User: The target is a DUF2442 domain-containing protein from a Bacteroidia bacterium.

Target sequence: MNKIVPNIKLAVALPDYKLFLEFEDGIKGEVDLSNFKSKAVFNYWNKVDNFLKVYVTDHGSIAWSDDIEIDSINCYLKITNQTFYEYAHHAYRRIN

Starting minibinder sequence: SVEELLEMFEELMERFKEADDDDPSSFKEKAMLSRMLLILIIEYLKMKDSGESEGEDEEEEEEIEEIIKEAEEFF

Predicted structure:
């Protein structure tokens, strides 16, 4: 297990391109992906409820296909309002 | 070494800049790069704790920290 990467254990699609996420460490929250409206992925999400088909990958991230994956770290940082550096520092202290 | 880490951070940043936000396949690349960034920051923190001789590389450390700040803008 990669102890420094925050693993998602549950991902649920919500209205308006939001997700509810729960991480293995118990952190939970919503992420808003509507900022991707200007990206090509938005066309995919609008077809046949494709956004609802989000799943947790075998390495703890979320995806809608082999090509469309969003990293767990980004989601965790948004929910906890941290920078990469702040998260890394906390993770480093946990393993030392 | 700090110099080796700086080179790795620089290469990582170049890959972030090359990833095209309008290409769905670039999402997987960015996810991998995010995990690599975390790993590199951890290695950097280990190096800073390990010895006085590495701590004398202040200019390279400042460059690494600027790259980390710049990488935050891709999230």
């Amino acid at each position: 297990m990669n102890k420094i990467v925050p693993n998602i254990k549950l991902a649920v699609a919500l209205p308006d391109y939001k997700l509810f996420l729960e991480f293995e460490d118990g952190i939970k929250g919503e992420v808003d992906l509507s900022n991707f409206k200007s990206k090509a992925v938005f066309n995919y999400w609008n077809k046949v409820d494709n956004f609802l088909k989000v799943y947790v990958t075998d390495h703890g991230s979320i995806a809608w296909s082999d090509d469309i994956e969003i990293d767990s770290i980004n989601c965790y940082l948004k929910i906890t309002n941290q920078t990469f550096y702040e998260y890394a520092h906390h993770a480093y202290r946990r393993i030392n | 070494s700090v110099e080796e880490l700086l080179e790795m951070f620089e290469e990582l940043m170049e890959r972030f800049k090359e990833a095209d936000d309008d290409d769905p396949s670039s999402f997987k690349e960015k996810a991998m790069l995010s995990r690599m960034l975390l790993i590199l920051i951890i290695e950097y923190l280990k190096m800073k704790d390990s010895g006085e001789s590495e701590g004398e590389d202040e200019e390279e450390e400042e460059e690494i920290e600027e790259i980390i700040k710049e990488a935050e803008e891709f999230f």

All structures and binding changes here come from a prediction model and its scoring, not from experiments.

What happens with D49S and E72A in the binder?

Model: Predicted binding is weaker, so the starting sequence remains the working design. S49 keeps a hydrogen bond to target Y92, though with less packing. E72 lies against target T83 and F84 and hydrogen-bonds to the backbone of F84 and Y85, while alanine makes no lasting contact. Losing that anchor is the likelier cause, but the replacements are not tested separately.

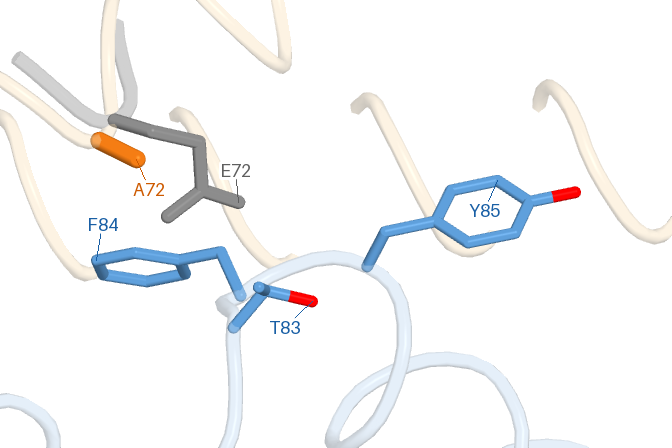
E72A beside target T83, F84 and Y85, with the old side chain gray, the new one orange and target residues blue. Dashes in these pictures mark polar contacts in a single prediction; some don't hold up in repeat predictions, and the text doesn't count them.

User: What about R35K with F75I?

Model: This candidate ranks about the same and is not kept. In helix 2, K35 still touches target V5 but lacks arginine's salt bridge to target D71. In the terminal loop, I75 retains the contacts with target N74 and F84 and adds a backbone hydrogen bond to N74. The changes may offset each other, or both may be minor.

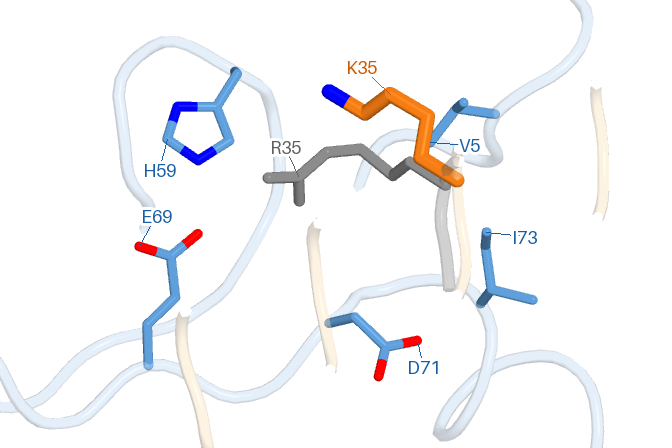
R35K with target V5, H59, E69, D71 and I73.

User: And I41V?

Model: Predicted affinity increases greatly, and this becomes the working design. Either side chain, in helix 2, rests against target F84, Y85 and A88. With valine, new contacts appear nearby: binder L38 reaches target F84, binder E65 hydrogen-bonds to target Y85, and binder F75 meets target I73. One carbon fewer may let the helices settle more closely onto this hydrophobic patch.

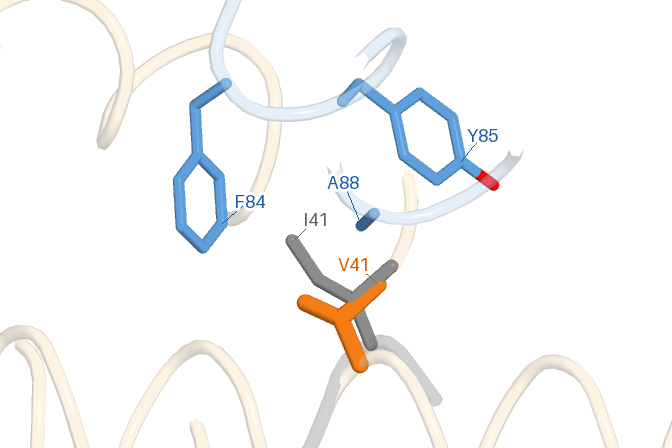
I41V with target F84, Y85 and A88.

User: How does I68E fare?

Model: It ranks far worse and is discarded. Position 68, in helix 3, still touches target Y85, but binder V41 loses target A88 and binder E65 loses its bond to Y85. A charge probably sits poorly where a hydrophobic side chain covers the aromatic ring.

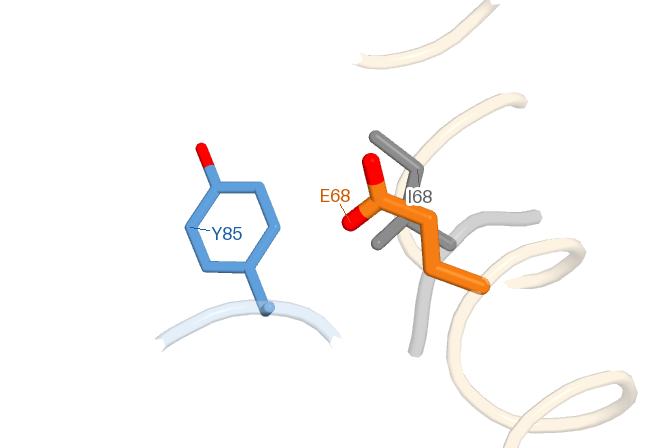
I68E with target Y85.

User: What does I42V do?

Model: Predicted binding is essentially unchanged, so I42 stays. Valine keeps target I4 and Y92 but no longer reaches A91. Farther away, binder residues 24, 25 and 28 pick up contacts with target D67 and I68, to no net benefit.

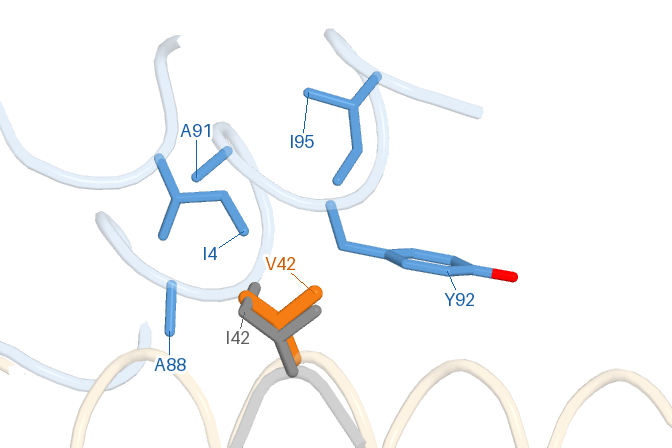
I42V with target I4, A88, A91, Y92 and I95.

User: Suppose A31R and S34N go in together?

Model: The pair is computed to be favorable, and both join V41 in the working design. A31 merely touches target E69 and D71, whereas arginine also reaches H59 and forms a salt bridge with E69. N34 turns a simple contact with target D71 into hydrogen bonds to D71 and N74. Binder R35 trades its own bridge to E69 for a hydrogen bond to the backbone of target H59. A positive charge and an amide plausibly suit this acidic patch, though neither can be credited alone.

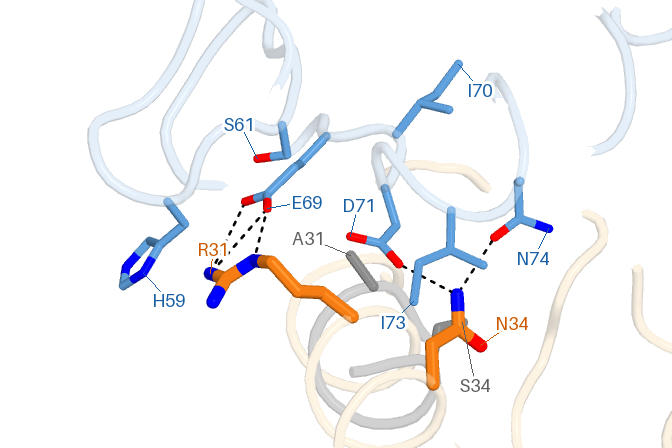
A31R and S34N with target residues including H59, E69, D71 and N74.

User: Next, F27R with K46R?

Model: The ranking hardly moves, and neither is adopted. F27 lies against target E69, while R27 only grazes D67, forming no salt bridge despite the nearby acids. R46 has less contact with target Y92 than lysine does. Binder R35 also loses its bridge to target D71, and binder D23 gains contacts with target K39 and A40.

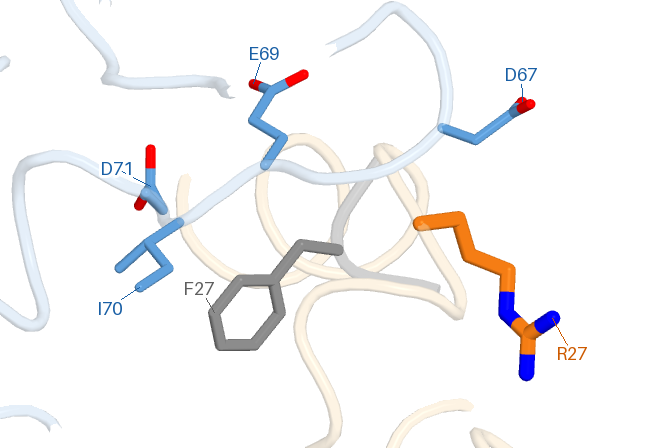
F27R with target D67, E69, I70 and D71.

User: How about F27Y with R31A?

Model: Predicted binding is much weaker, so the working design stands. Y27 leaves target E69 for F36 and V41. A31 gives up the salt bridge to target E69 and the contact with H59. Binder N34 also loses its hydrogen bond to target N74, and binder R35 its bond to H59. This suggests that R31 supports a wider polar network, although the tyrosine may share the blame.

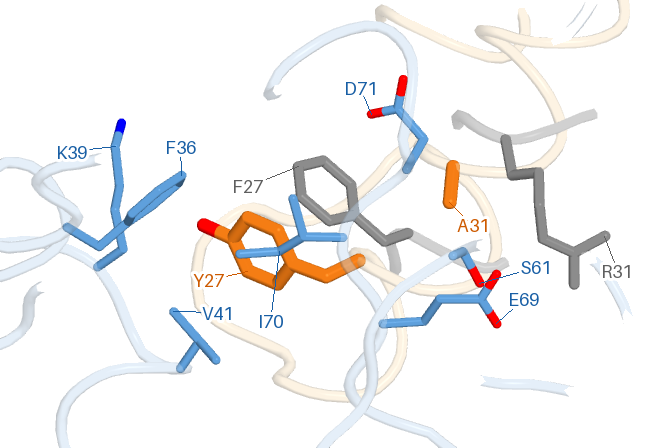
F27Y and R31A with target residues including F36, V41, E69 and D71.

User: And F27R alone?

Model: Predicted affinity stays about level, and F27 is retained. Arginine abandons target E69 and only brushes N74, while binder D23 takes over from D22 at target K39. The phenylalanine's contact seems dispensable.

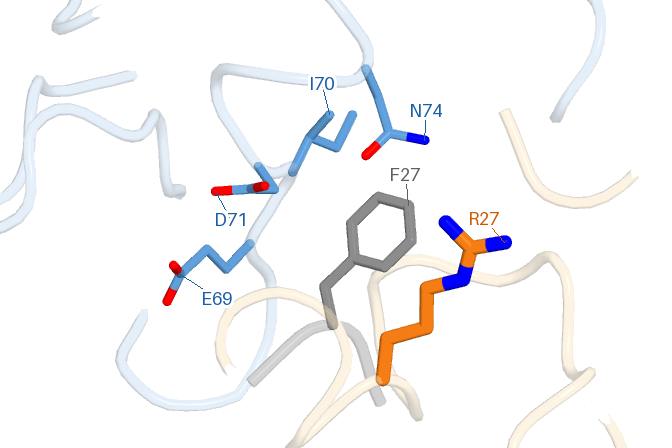
F27R with target E69, I70, D71 and N74.

User: K46R alone?

Model: It is neither superior nor inferior by the score, so K46 stays. Arginine makes only glancing contact with target Y92. Binder I42, L45 and D49 also engage that ring, which may be why the loss matters little.

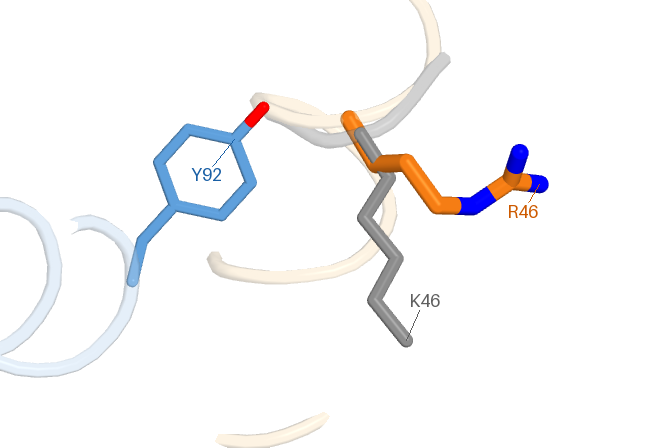
K46R with target Y92.

User: What comes of I39Y and F74L?

Model: Predicted affinity decreases, and both are dropped. I39 touches target M1, whereas the bulkier tyrosine meets I4 instead. F74, in helix 3, only skims target N74, and leucine has no lasting target contact. Neighboring binder F75 loses target I73. Either replacement could disturb the packing, and the contacts do not settle which.

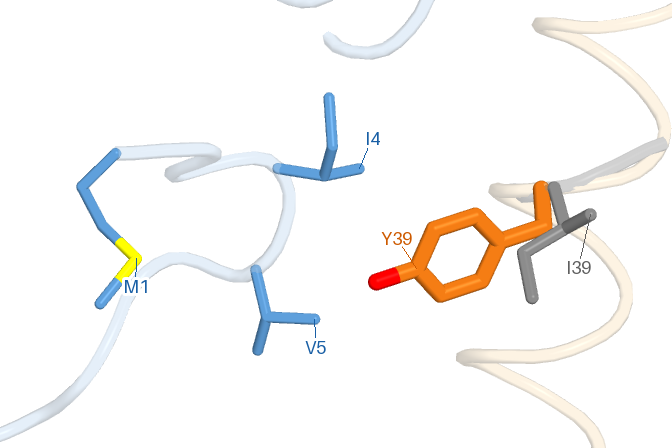
I39Y with target M1, I4 and V5.

User: And L37F?

Model: The candidate ranks about level with the working design, which keeps L37. Both side chains lie against target F84, and no other contact changes. There appears to be room for a ring but no reward for it.

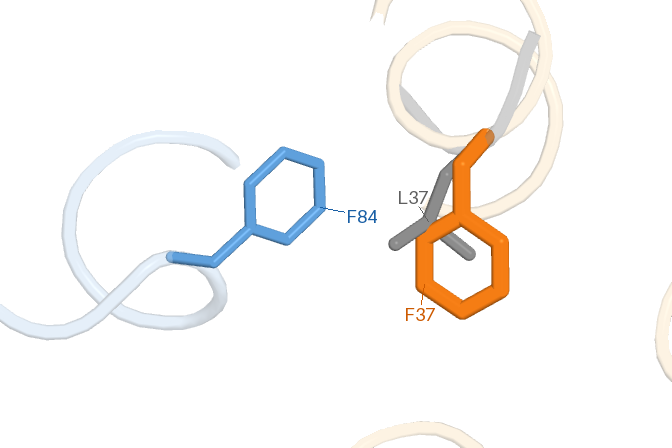
L37F with target F84.

User: What about P24G with I68L?

Model: This is far inferior by the score and is set aside. Position 24, early in helix 2, has only marginal target contact either way, though glycine may loosen the helix. L68 touches target F84 as well as Y85, but binder E72 loses its hydrogen bond to the Y85 backbone, and binder F75 loses target I73 and L77. Leucine's different branching may shift helix 3, but its effect is not isolated.

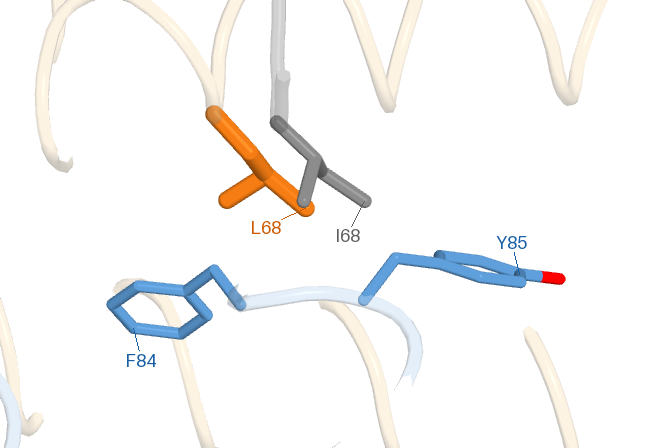
I68L with target F84 and Y85, the old binder overlaid on the new pose.

User: How does L45H do?

Model: It is computed to be unfavorable, so L45 stays. Histidine meets the same target residues, Y85, H89 and Y92, but binder D49 loses a salt bridge to target R93, and binder R35 its bond to target H59. A flat, polar ring probably fills this aromatic site less well than leucine.

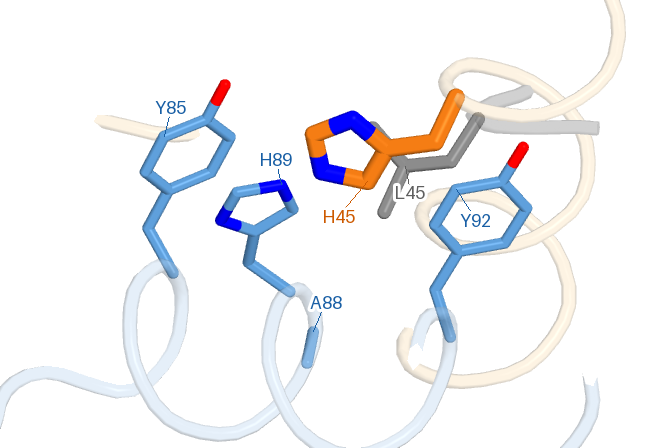
L45H with target Y85, A88, H89 and Y92.

User: And I42V, now with R31 and N34 present?

Model: Again predicted binding barely changes, and I42 is kept. Both side chains touch target I4 and Y92. Binder L38 gains target V5 while binder I39 loses target M1. The extra carbon appears unimportant in either background.

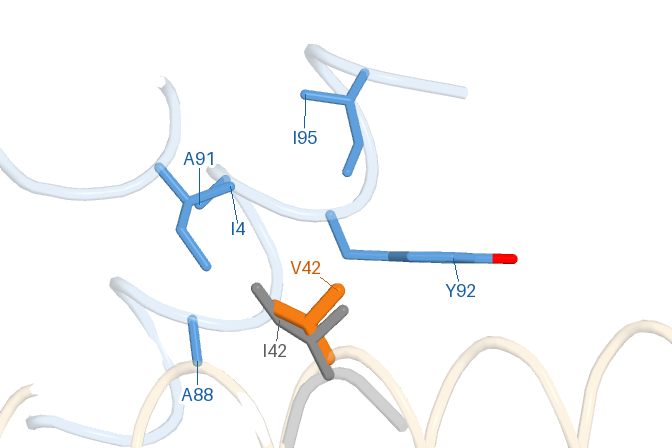
I42V with target I4, A88, A91, Y92 and I95.

User: What happens with I68L and F75M?

Model: The candidate ranks worse and is not carried forward. L68 again reaches target F84 and Y85, while binder L45 loses Y85. M75 keeps target F84 and adds a backbone hydrogen bond to N74, but gives up phenylalanine's contacts with I73 and L77. Both candidates containing L68 fall behind, which casts suspicion on it, though each carries a second replacement.

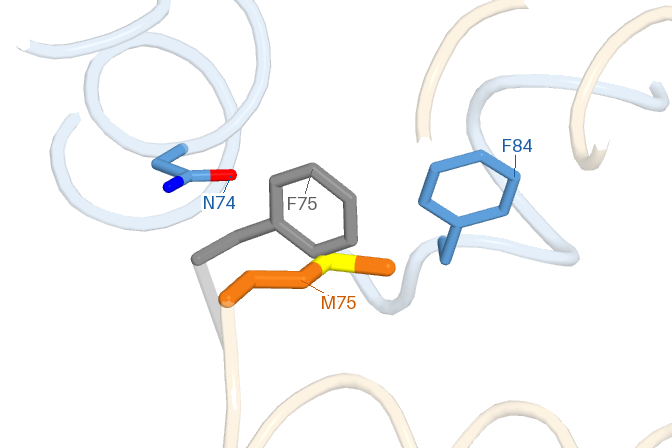
F75M with target N74 and F84, the old binder overlaid on the new pose.

User: Which design is best overall, and what does this target want?

Model: The best carries A31R, S34N and I41V, and its predicted binding is much stronger than that of the start, with a confidently modelled interface.

Final sequence: SVEELLEMFEELMERFKEADDDDPSSFKEKRMLNRMLLILVIEYLKMKDSGESEGEDEEEEEEIEEIIKEAEEFF

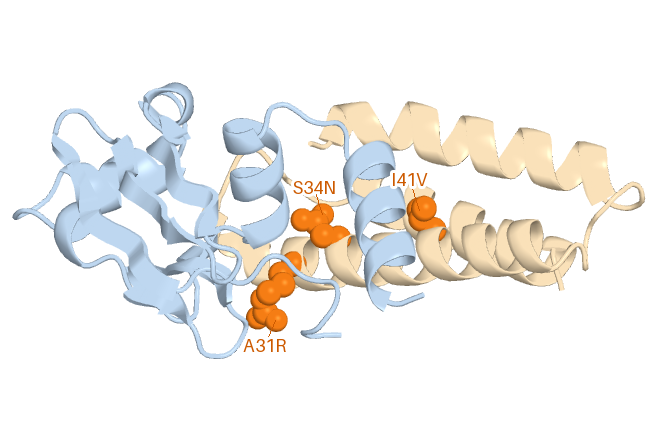
The final complex, with the target pale blue, the binder pale orange and the side chains that differ from the start as orange spheres.

The predictions favor hydrophobic coverage of target F84, Y85, A88 and Y92, supplied by binder L37, L38, V41, I42, L45 and I68. Size matters at 41, where valine is well ahead of isoleucine, while 37 tolerates phenylalanine and 42 tolerates valine.

They also favor polar partners around that core: binder R31 and N34 together facing target E69, D71 and N74, and probably binder E72 holding the backbone of target F84 and Y85. Binder positions 27 and 46 accept arginine without gain.

The clearest things to avoid are glutamate at binder position 68 and histidine at 45, both polar groups against the target's aromatic rings. On less certain evidence from paired replacements, the predictions also discourage alanine at 31 or 72 and leucine at 68.